The target is a DUF1652 domain-containing protein from an unclassified Pseudomonas, possibly a single domain of it.

Target (residues unprefixed): MFLSALELRNIVESSFLPKRCQCTLSPDLSMTVKVYSDRETDHLDLMVTGINAKHLNGCREINDLIAGLRSEMQHREANRPLHPDRKAL

Starting antibody Fv (heavy chain H:, light chain L:, each numbered sequentially): VH: EVQLVESGGGLVQPGGSLRLSCAASGFTFDDYAMHWVRQAPGKGLEWVASIYLDDGDTYYADSVKGRFTISADTSKNTAYLQMNSLRAEDTAVYYCARDLGIAPYVFAYWGQGTLVTVSS VL: DIQMTQSPSSLSASVGDRVTITCRASQSIRNFLAWYQQKPGKAPKLLIYSASIYMSGVPSRFSGSRSGTDFTLTISSLQPEDFATYYCQQYDSTPYTFGQGTKVEIK

This is the structural model for those sequences.
């Protein structure tokens, strides 16, 4: 892994500001990313588990992951219009 | 460790009903969506139904709309598929699956499946 | 509904070969494409989602890519344990639909 676990978590978490993001990394380098709603505490806009952090061995791979996660978050928002905790569509 | 265990499959006549159960363990049940995917013998995969446990939204394939109902009991960490008005083409192994989280909507963990046979 | 068309339907290859499986969507699904591996008598296993995000524990020889509505799964050096049927699946919108599968046989 070309970054420390702390450096990787900081990059991922800061990439979702101003939304609060919690990135956790297990000893086997399985990564979990939670992005919280900015409208209601304790509600998640995104949660993804089981991400292979061993593959994140360069800036391009990390940027591609962050772009993919943002896309998944936008996808949920667009395709679930009746979710009361996100916002009315 | 994530575990999903399906039960309730069996032989049933056309027009009959069955209720499938999917007992879940190893994760916080309410954080995920639960899905049913089926596979007819020797055939490919077909999505059947999904339930999103954060808001209770449900989605169905056109082939099962009006006949099947997906539900969950969060106190028992169990998802269900109520299958009514069964047809021969519903014969399949039924898998329950959990996604990766609130999004994306993919089938990350699967049970071993339960066989439903609809035959006169 | 979005149709997913896989090619080839089956293939035979030797250990060490590079194998490419293609999946075409009938309309744009952006990057919302997953790849699954299924061995006989077993449930499918998710390998890749979002076209190129890898599940933990997936060997580095597996890779996914996208060009428009064409998606590829590549196995760079086929291993005996890779003998399986592979499915693509779109999750852009309901109904979620799978390709018909590609059976990979070891020569």
């Amino acid at each position: 892994m070309f970054l420390s676990a702390l450096e990787l978590r900081n990059i991922v978490e800061s990439s979702f500001l101003p939304k609060r993001c919690q990135c956790t990394l297990s000893p086997d380098l399985s990564m979990t990313v939670k992005v919280y709603s900015d409208r209601e505490t304790d509600h998640l806009d995104l949660m993804v588990t089981g991400i292979n952090a061993k593959h994140l061995n360069g800036c391009r791979e990390i940027n591609d992951l962050i772009a993919g996660l943002r896309s998944e978050m936008q996808h949920r928002e667009a395709n679930r219009p009746l979710h009361p905790d996100r916002k009315a569509l | 460790e994530v575990q999903l265990v399906e039960s309730g499959g069996g032989l049933v006549q056309p027009g009959g009903s069955l209720r499938l159960s999917c007992a879940a363990s190893g994760f916080t049940f309410d954080d995920y969506a639960m899905h049913w995917v089926r596979q007819a013998p020797g055939k490919g995969l077909e999505w059947v139904a999904s339930i999103y446990l954060d808001d209770g939204d449900t989605y169905y394939a056109d082939s099962v709309k009006g006949r099947f109902t997906i539900s969950a009991d969060t106190s028992k960490n169990t998802a269900y598929l109520q299958m009514n008005s069964l047809r021969a083409e519903d014969t399949a192994v039924y898998y329950c699956a959990r996604d990766l989280g609130i999004a994306p909507y993919v089938f990350a963990y699967w049970g071993q499946g339960t066989l439903v046979t609809v035959s006169s | 509904d979005i149709q997913m068309t896989q090619s080839p339907s089956s293939l035979s290859a030797s250990v060490g070969d590079r194998v490419t499986i293609t999946c075409r969507a009938s309309q744009s699904i952006r990057n919302f494409l997953a790849w699954y591996q299924q061995k006989p008598g077993k449930a499918p296993k998710l390998l890749i989602y979002s076209a190129s995000i890898y599940m933990s524990g997936v060997p580095s020889r597996f890779s996914g890519s996208r060009s428009g509505t064409d998606f590829t799964l590549t196995i760079s050096s086929l291993q005996p344990e890779d003998f399986a049927t592979y499915y693509c699946q779109q999750y852009d919108s309901t109904p979620y639909t799978f390709g018909q599968g590609t059976k990979v046989e070891i020569k």

Every structure and every effect on binding here is predicted by computation, not measured.

## Design 1

Can the H:D55Q+L:F32T+L:I53Y variant out-bind its parent, the starting antibody?

Prediction: No, it falls far short. In the parent, H:D55 forms a salt bridge with R80, L:F32 rests against helix residues S71, E72 and H75, and L:I53 meets L65 and G68. The substitutions remove a charge, remove a ring and add bulk, respectively. The variant cannot be placed reliably, so its contacts are unknown.

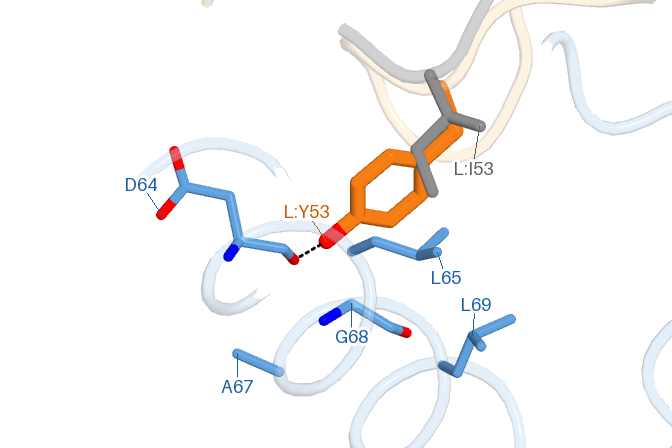
L:I53Y near L65 and G68, with the old side chain gray, the new one orange and target residues blue. Only one of the repeated predictions is pictured each time, with dashes for its possible hydrogen bonds; the description keeps to bonds found in a majority of the models.

## Design 2

Does H:L100F+L:F32P+L:Y54W gain or lose affinity compared with the parent?

Prediction: It loses a great deal. H:L100, in CDR-H3, ordinarily lies against V48 and hydrogen-bonds through its backbone to strand residue T49, while L:Y54 bonds to the N52 backbone and touches H55. Larger rings may crowd these sites, and proline may distort CDR-L1, but no dependable model emerges to show it.

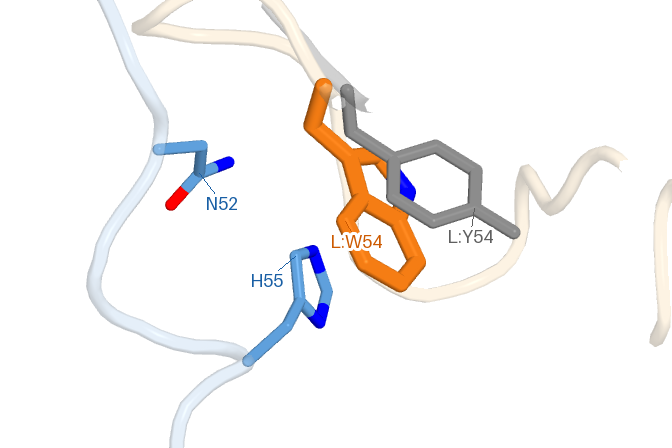
L:Y54W beside target N52 and H55.

## Design 3

Can H:I102V+H:P104Q+L:S56R be regarded as beneficial for engaging the target?

Prediction: No, it is strongly detrimental. The parent's H:I102 contacts L44 and R76 and pairs backbones with M47, H:P104 sits against V48 and E72, and L:S56 bonds to the G50 backbone. Losing nonpolar surface and proline's rigidity could loosen CDR-H3, though the variant's placement is too uncertain to tell.

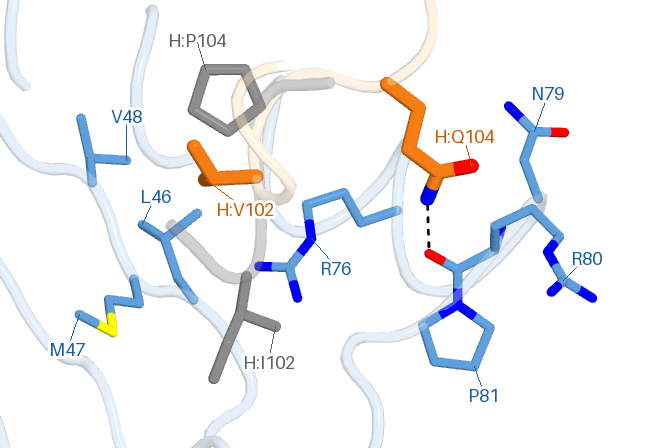
H:I102V+H:P104Q near target M47, V48 and R76.

## Design 4

Can H:L53T+H:D55I+H:Y105D out-bind the parent?

Prediction: Yes, it can. Yet H:D55 gives up R80 and H83, H:Y105 gives up H75, R76 and R80, and none of the new residues holds a steady contact. Aspartate might suit the arginine-rich surroundings of H:105, but the contacts do not explain the gain. This design becomes the parent.

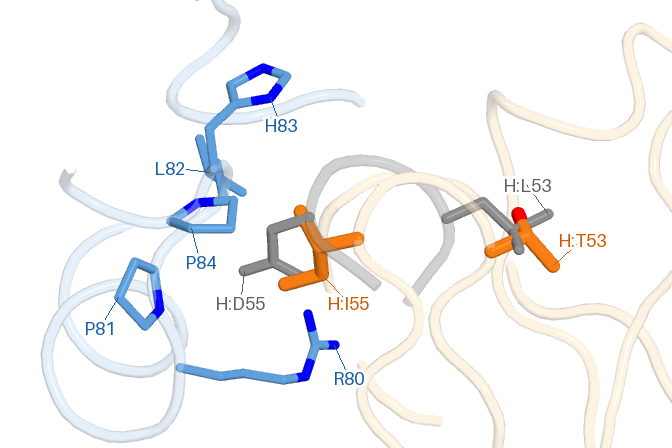
H:D55I+H:L53T near target R80 and H83.

## Design 5

Does affinity rise or fall with H:D54I+L:Y54R+L:D92Y?

Prediction: It falls steeply. The substitutions remove an acid that grazes R76, replace the ring against H55 with a positive charge, and enlarge the CDR-L3 residue whose backbone bonds to H75. With no trustworthy model of this complex, the cause stays open.

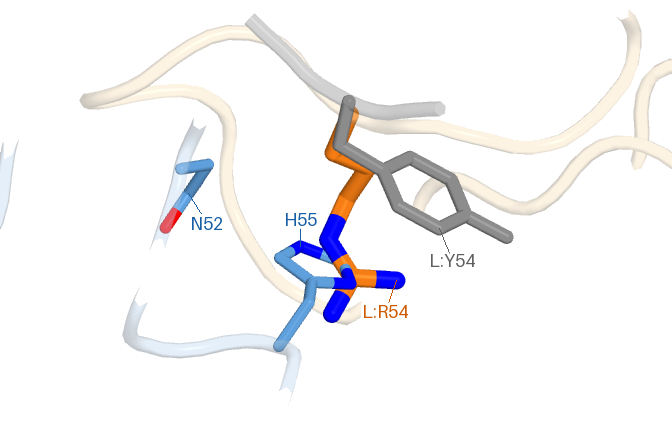
L:Y54R near N52 and H55, with the variant laid onto the earlier design's pose.

## Design 6

Is H:Y52Q+L:M55G+L:D92E beneficial for engagement?

Prediction: No, it is detrimental. Glutamine loses the contact that the H:Y52 ring makes with R80. L:G55 and L:E92 preserve the backbone bonds to N52 and H75, but L:Y49 leaves V48 and L:Y54 loses its N52 bond, perhaps because glycine loosens CDR-L2.

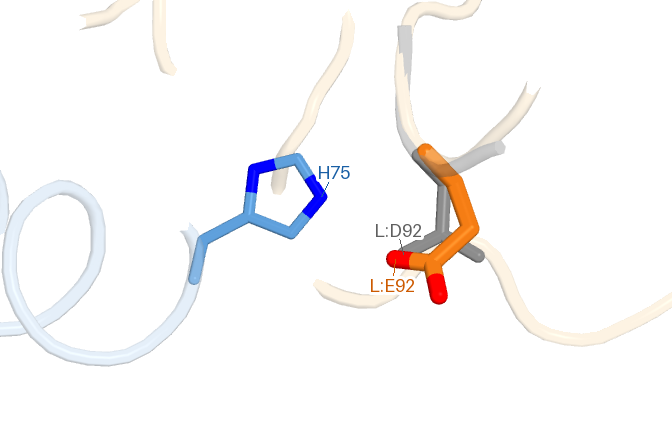
L:D92E beside target H75.

## Design 7

Can L:R30H+L:Y54H+L:Y91F bind more tightly than the parent?

Prediction: No, it falls well short. Phenylalanine lacks the hydroxyl of L:Y91, and both the hydrogen bond and the packing with E72 disappear. L:H54 keeps the N52 bond but loses H55, and L:H30 lacks the arginine's faint touch on H75. New heavy-chain contacts with M47 and T49 apparently cannot compensate.

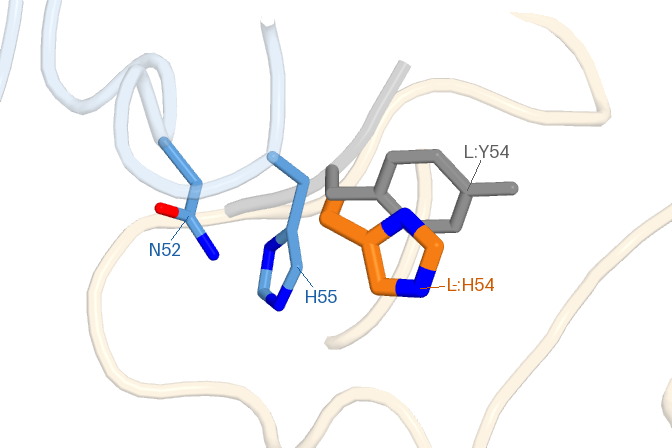
L:Y54H beside target N52 and H55.

## Design 8

Does H:Y32I+H:G101A+H:I102V gain or lose affinity?

Prediction: It loses affinity. H:I32 drops the tyrosine's contact with M47, which H:A101 now meets. H:V102 keeps its nonpolar neighbors but loses a backbone bond to R76. H:L100 also loses its bonds to T49, and that weaker grip on the strand may outweigh new salt bridges to R76 and R86.

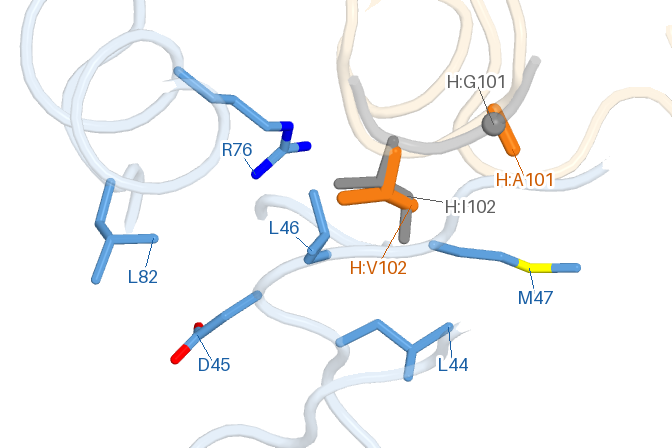
H:I102V+H:G101A near target L44, L46, M47 and R76.

## Design 9

Can H:Y52F+H:I102K+L:S56G be considered helpful for binding?

Prediction: No, it is very harmful. H:F52 only skims R80, where tyrosine sits firmly, and L:G56 loses the serine's contact with S30. H:K102 keeps the isoleucine's contacts, but placing a positive charge among L44, L46 and M47, next to R76, is plausibly costly.

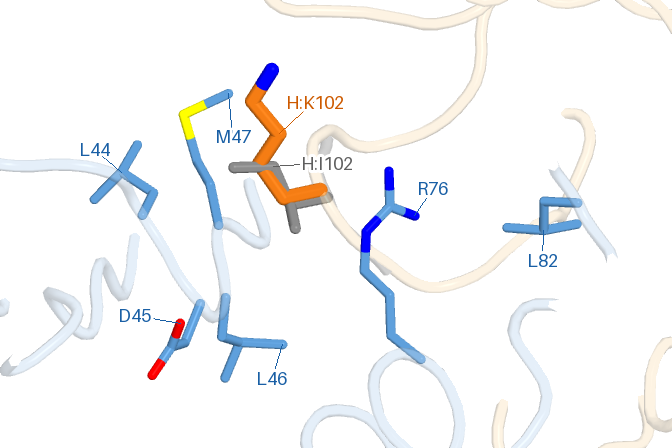
H:I102K among target L44, L46, M47 and R76.

## Design 10

Can H:I55D+L:Y49L+L:M55Q out-bind the parent?

Prediction: Yes, it can. Restoring H:D55 recovers the R80 salt bridge and H83 contact that isoleucine lacks. L:Q55 keeps methionine's backbone bond to N52, and its amide adds a bond to the G50 backbone. These polar gains may outweigh the framework's fading contact with V48 at L:L49 and the loss of the L:S50 bond to E72. This design is the new parent.

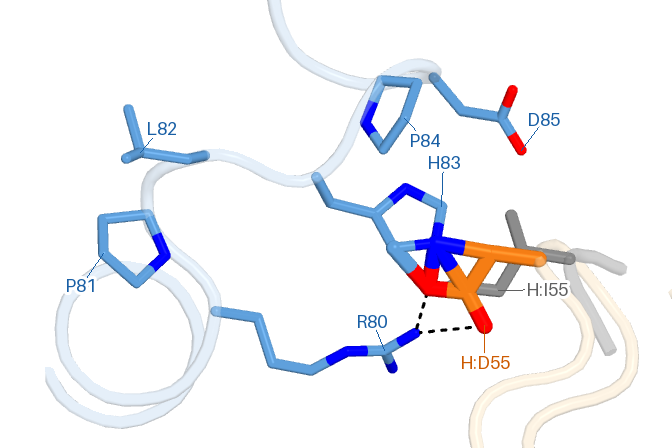
H:I55D near target R80 and H83.

## Design 11

Is affinity gained or lost with H:L100V+H:G101L+L:D92T?

Prediction: Much of it is lost. The shorter H:V100 hardly reaches V48 and forfeits leucine's backbone bonds to T49. H:L101 adds contacts with M47, V48 and E72, and L:T92 bonds to N79 as well as H75. As in Design 8, enlarging H:G101 accompanies loss of the T49 bonds, hinting that this loop needs glycine.

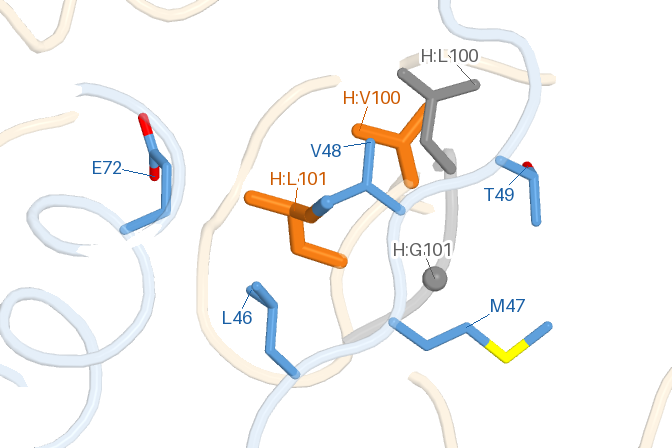
H:L100V+H:G101L near target M47, V48, T49 and E72.

## Design 12

Does H:Y52E+L:S56Q+L:Y91L benefit engagement?

Prediction: No, it is detrimental. H:E52 loses the ring's contact with R80 and forms no salt bridge in return. L:L91 cannot hydrogen-bond to E72 as tyrosine does. L:Q56 reaches the D28 backbone but sheds the compact serine's side-chain bonds to S30, G50 and I51.

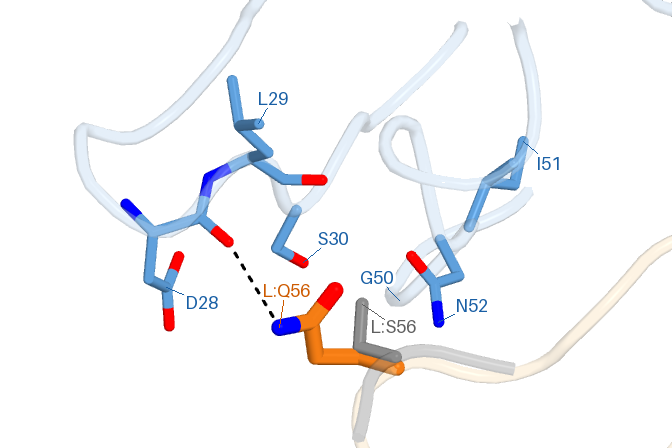
L:S56Q near target D28, S30, G50 and I51.

## Design 13

Can H:V106I+L:F32R+L:L49Y bind better than the parent?

Prediction: No, it falls far short. L:R32 trades phenylalanine's packing for hydrogen bonds to S71 and H75 and a salt bridge with E72, while still touching H75. L:Y49 regains V48, L:I53 loses I51, and H:106 stays off the target. Burying arginine may cost more than its bonds repay, but the contacts do not clearly explain the drop.

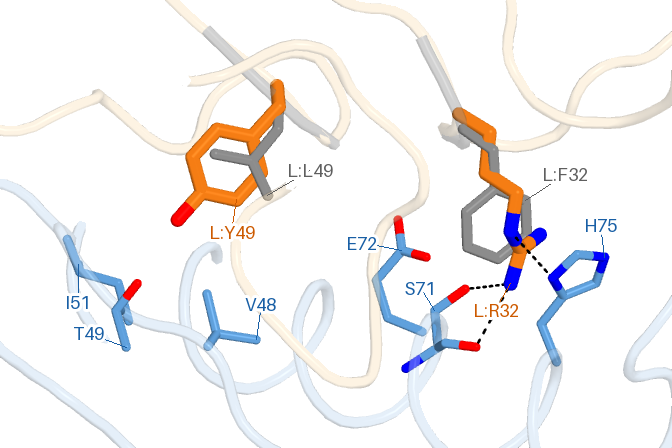
L:F32R+L:L49Y near target V48, S71, E72 and H75.

## Design 14

Does H:D54N+H:A103K+L:Y54M gain or lose affinity?

Prediction: It loses affinity. Neutral H:N54 gives up the aspartate's salt bridges with R76 and R80. H:K103 extends beyond alanine's contact with E72 to L46, M73 and H75, while L:M54 keeps N52 and H55. Removing an acid and adding a base near the target's arginines probably hurts, even though H:D105 now pairs with R80.

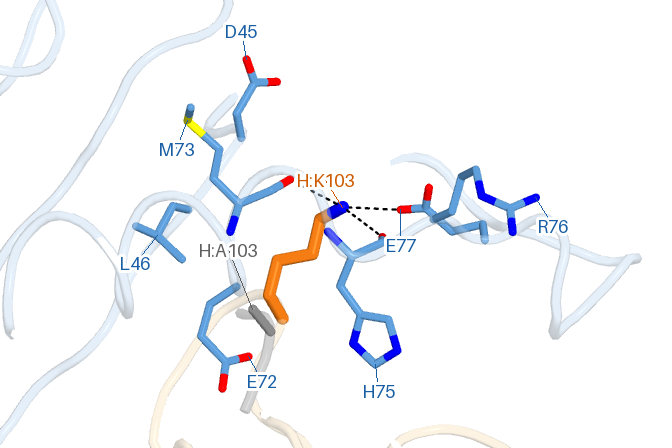
H:A103K near target L46, E72, M73 and H75.

## Design 15

Can H:D57G+L:F32I+L:Y91W be regarded as beneficial?

Prediction: No, it is strongly detrimental. L:I32 keeps S71 but loses the ring's contacts with E72 and H75. L:W91 lies against both, yet lacks tyrosine's hydrogen bond to E72. H:G57 removes an acid that brushes R80. A poorer fit along the helix is a likely contributor.

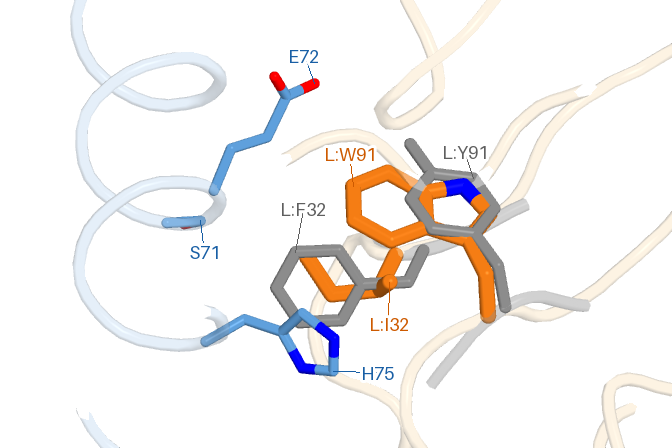
L:F32I+L:Y91W against target S71, E72 and H75.

## What the predictions favor

The best predicted binder is Design 10, which carries H:L53T+H:Y105D+L:Y49L+L:M55Q relative to the start: VH: EVQLVESGGGLVQPGGSLRLSCAASGFTFDDYAMHWVRQAPGKGLEWVASIYTDDGDTYYADSVKGRFTISADTSKNTAYLQMNSLRAEDTAVYYCARDLGIAPDVFAYWGQGTLVTVSS VL: DIQMTQSPSSLSASVGDRVTITCRASQSIRNFLAWYQQKPGKAPKLLILSASIYQSGVPSRFSGSRSGTDFTLTISSLQPEDFATYYCQQYDSTPYTFGQGTKVEIK

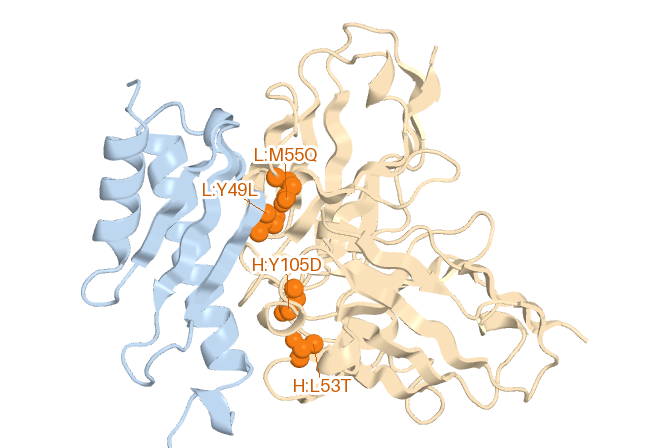
The final complex, with the target pale blue, the binder pale orange and side chains that differ from the start as orange spheres.

Because substitutions always come in groups, each preference is an inference. Along the target's L44 to N52 stretch, the predictions favor backbone hydrogen bonds with closely fitting side chains: aliphatic H:L100 and H:I102, flexible H:G101, rigid H:P104, and polar L:Q55 and L:S56. Tyrosines H:Y32 and L:Y54 cover M47 and H55.

The target's helices favor nonpolar L:I53 at L65 and G68, aromatic L:F32 across S71, E72 and H75, and the L:Y91 hydroxyl at E72. R76 and R80 favor the acids H:D54 and H:D55, with the H:Y52 ring alongside, although Design 4 improves without H:D55.

The predictions argue against lysine at H:102 or H:103, replacing the rings at H:52, L:32, L:54 or L:91, and accepting extra contacts at the expense of the backbone bonds to T49.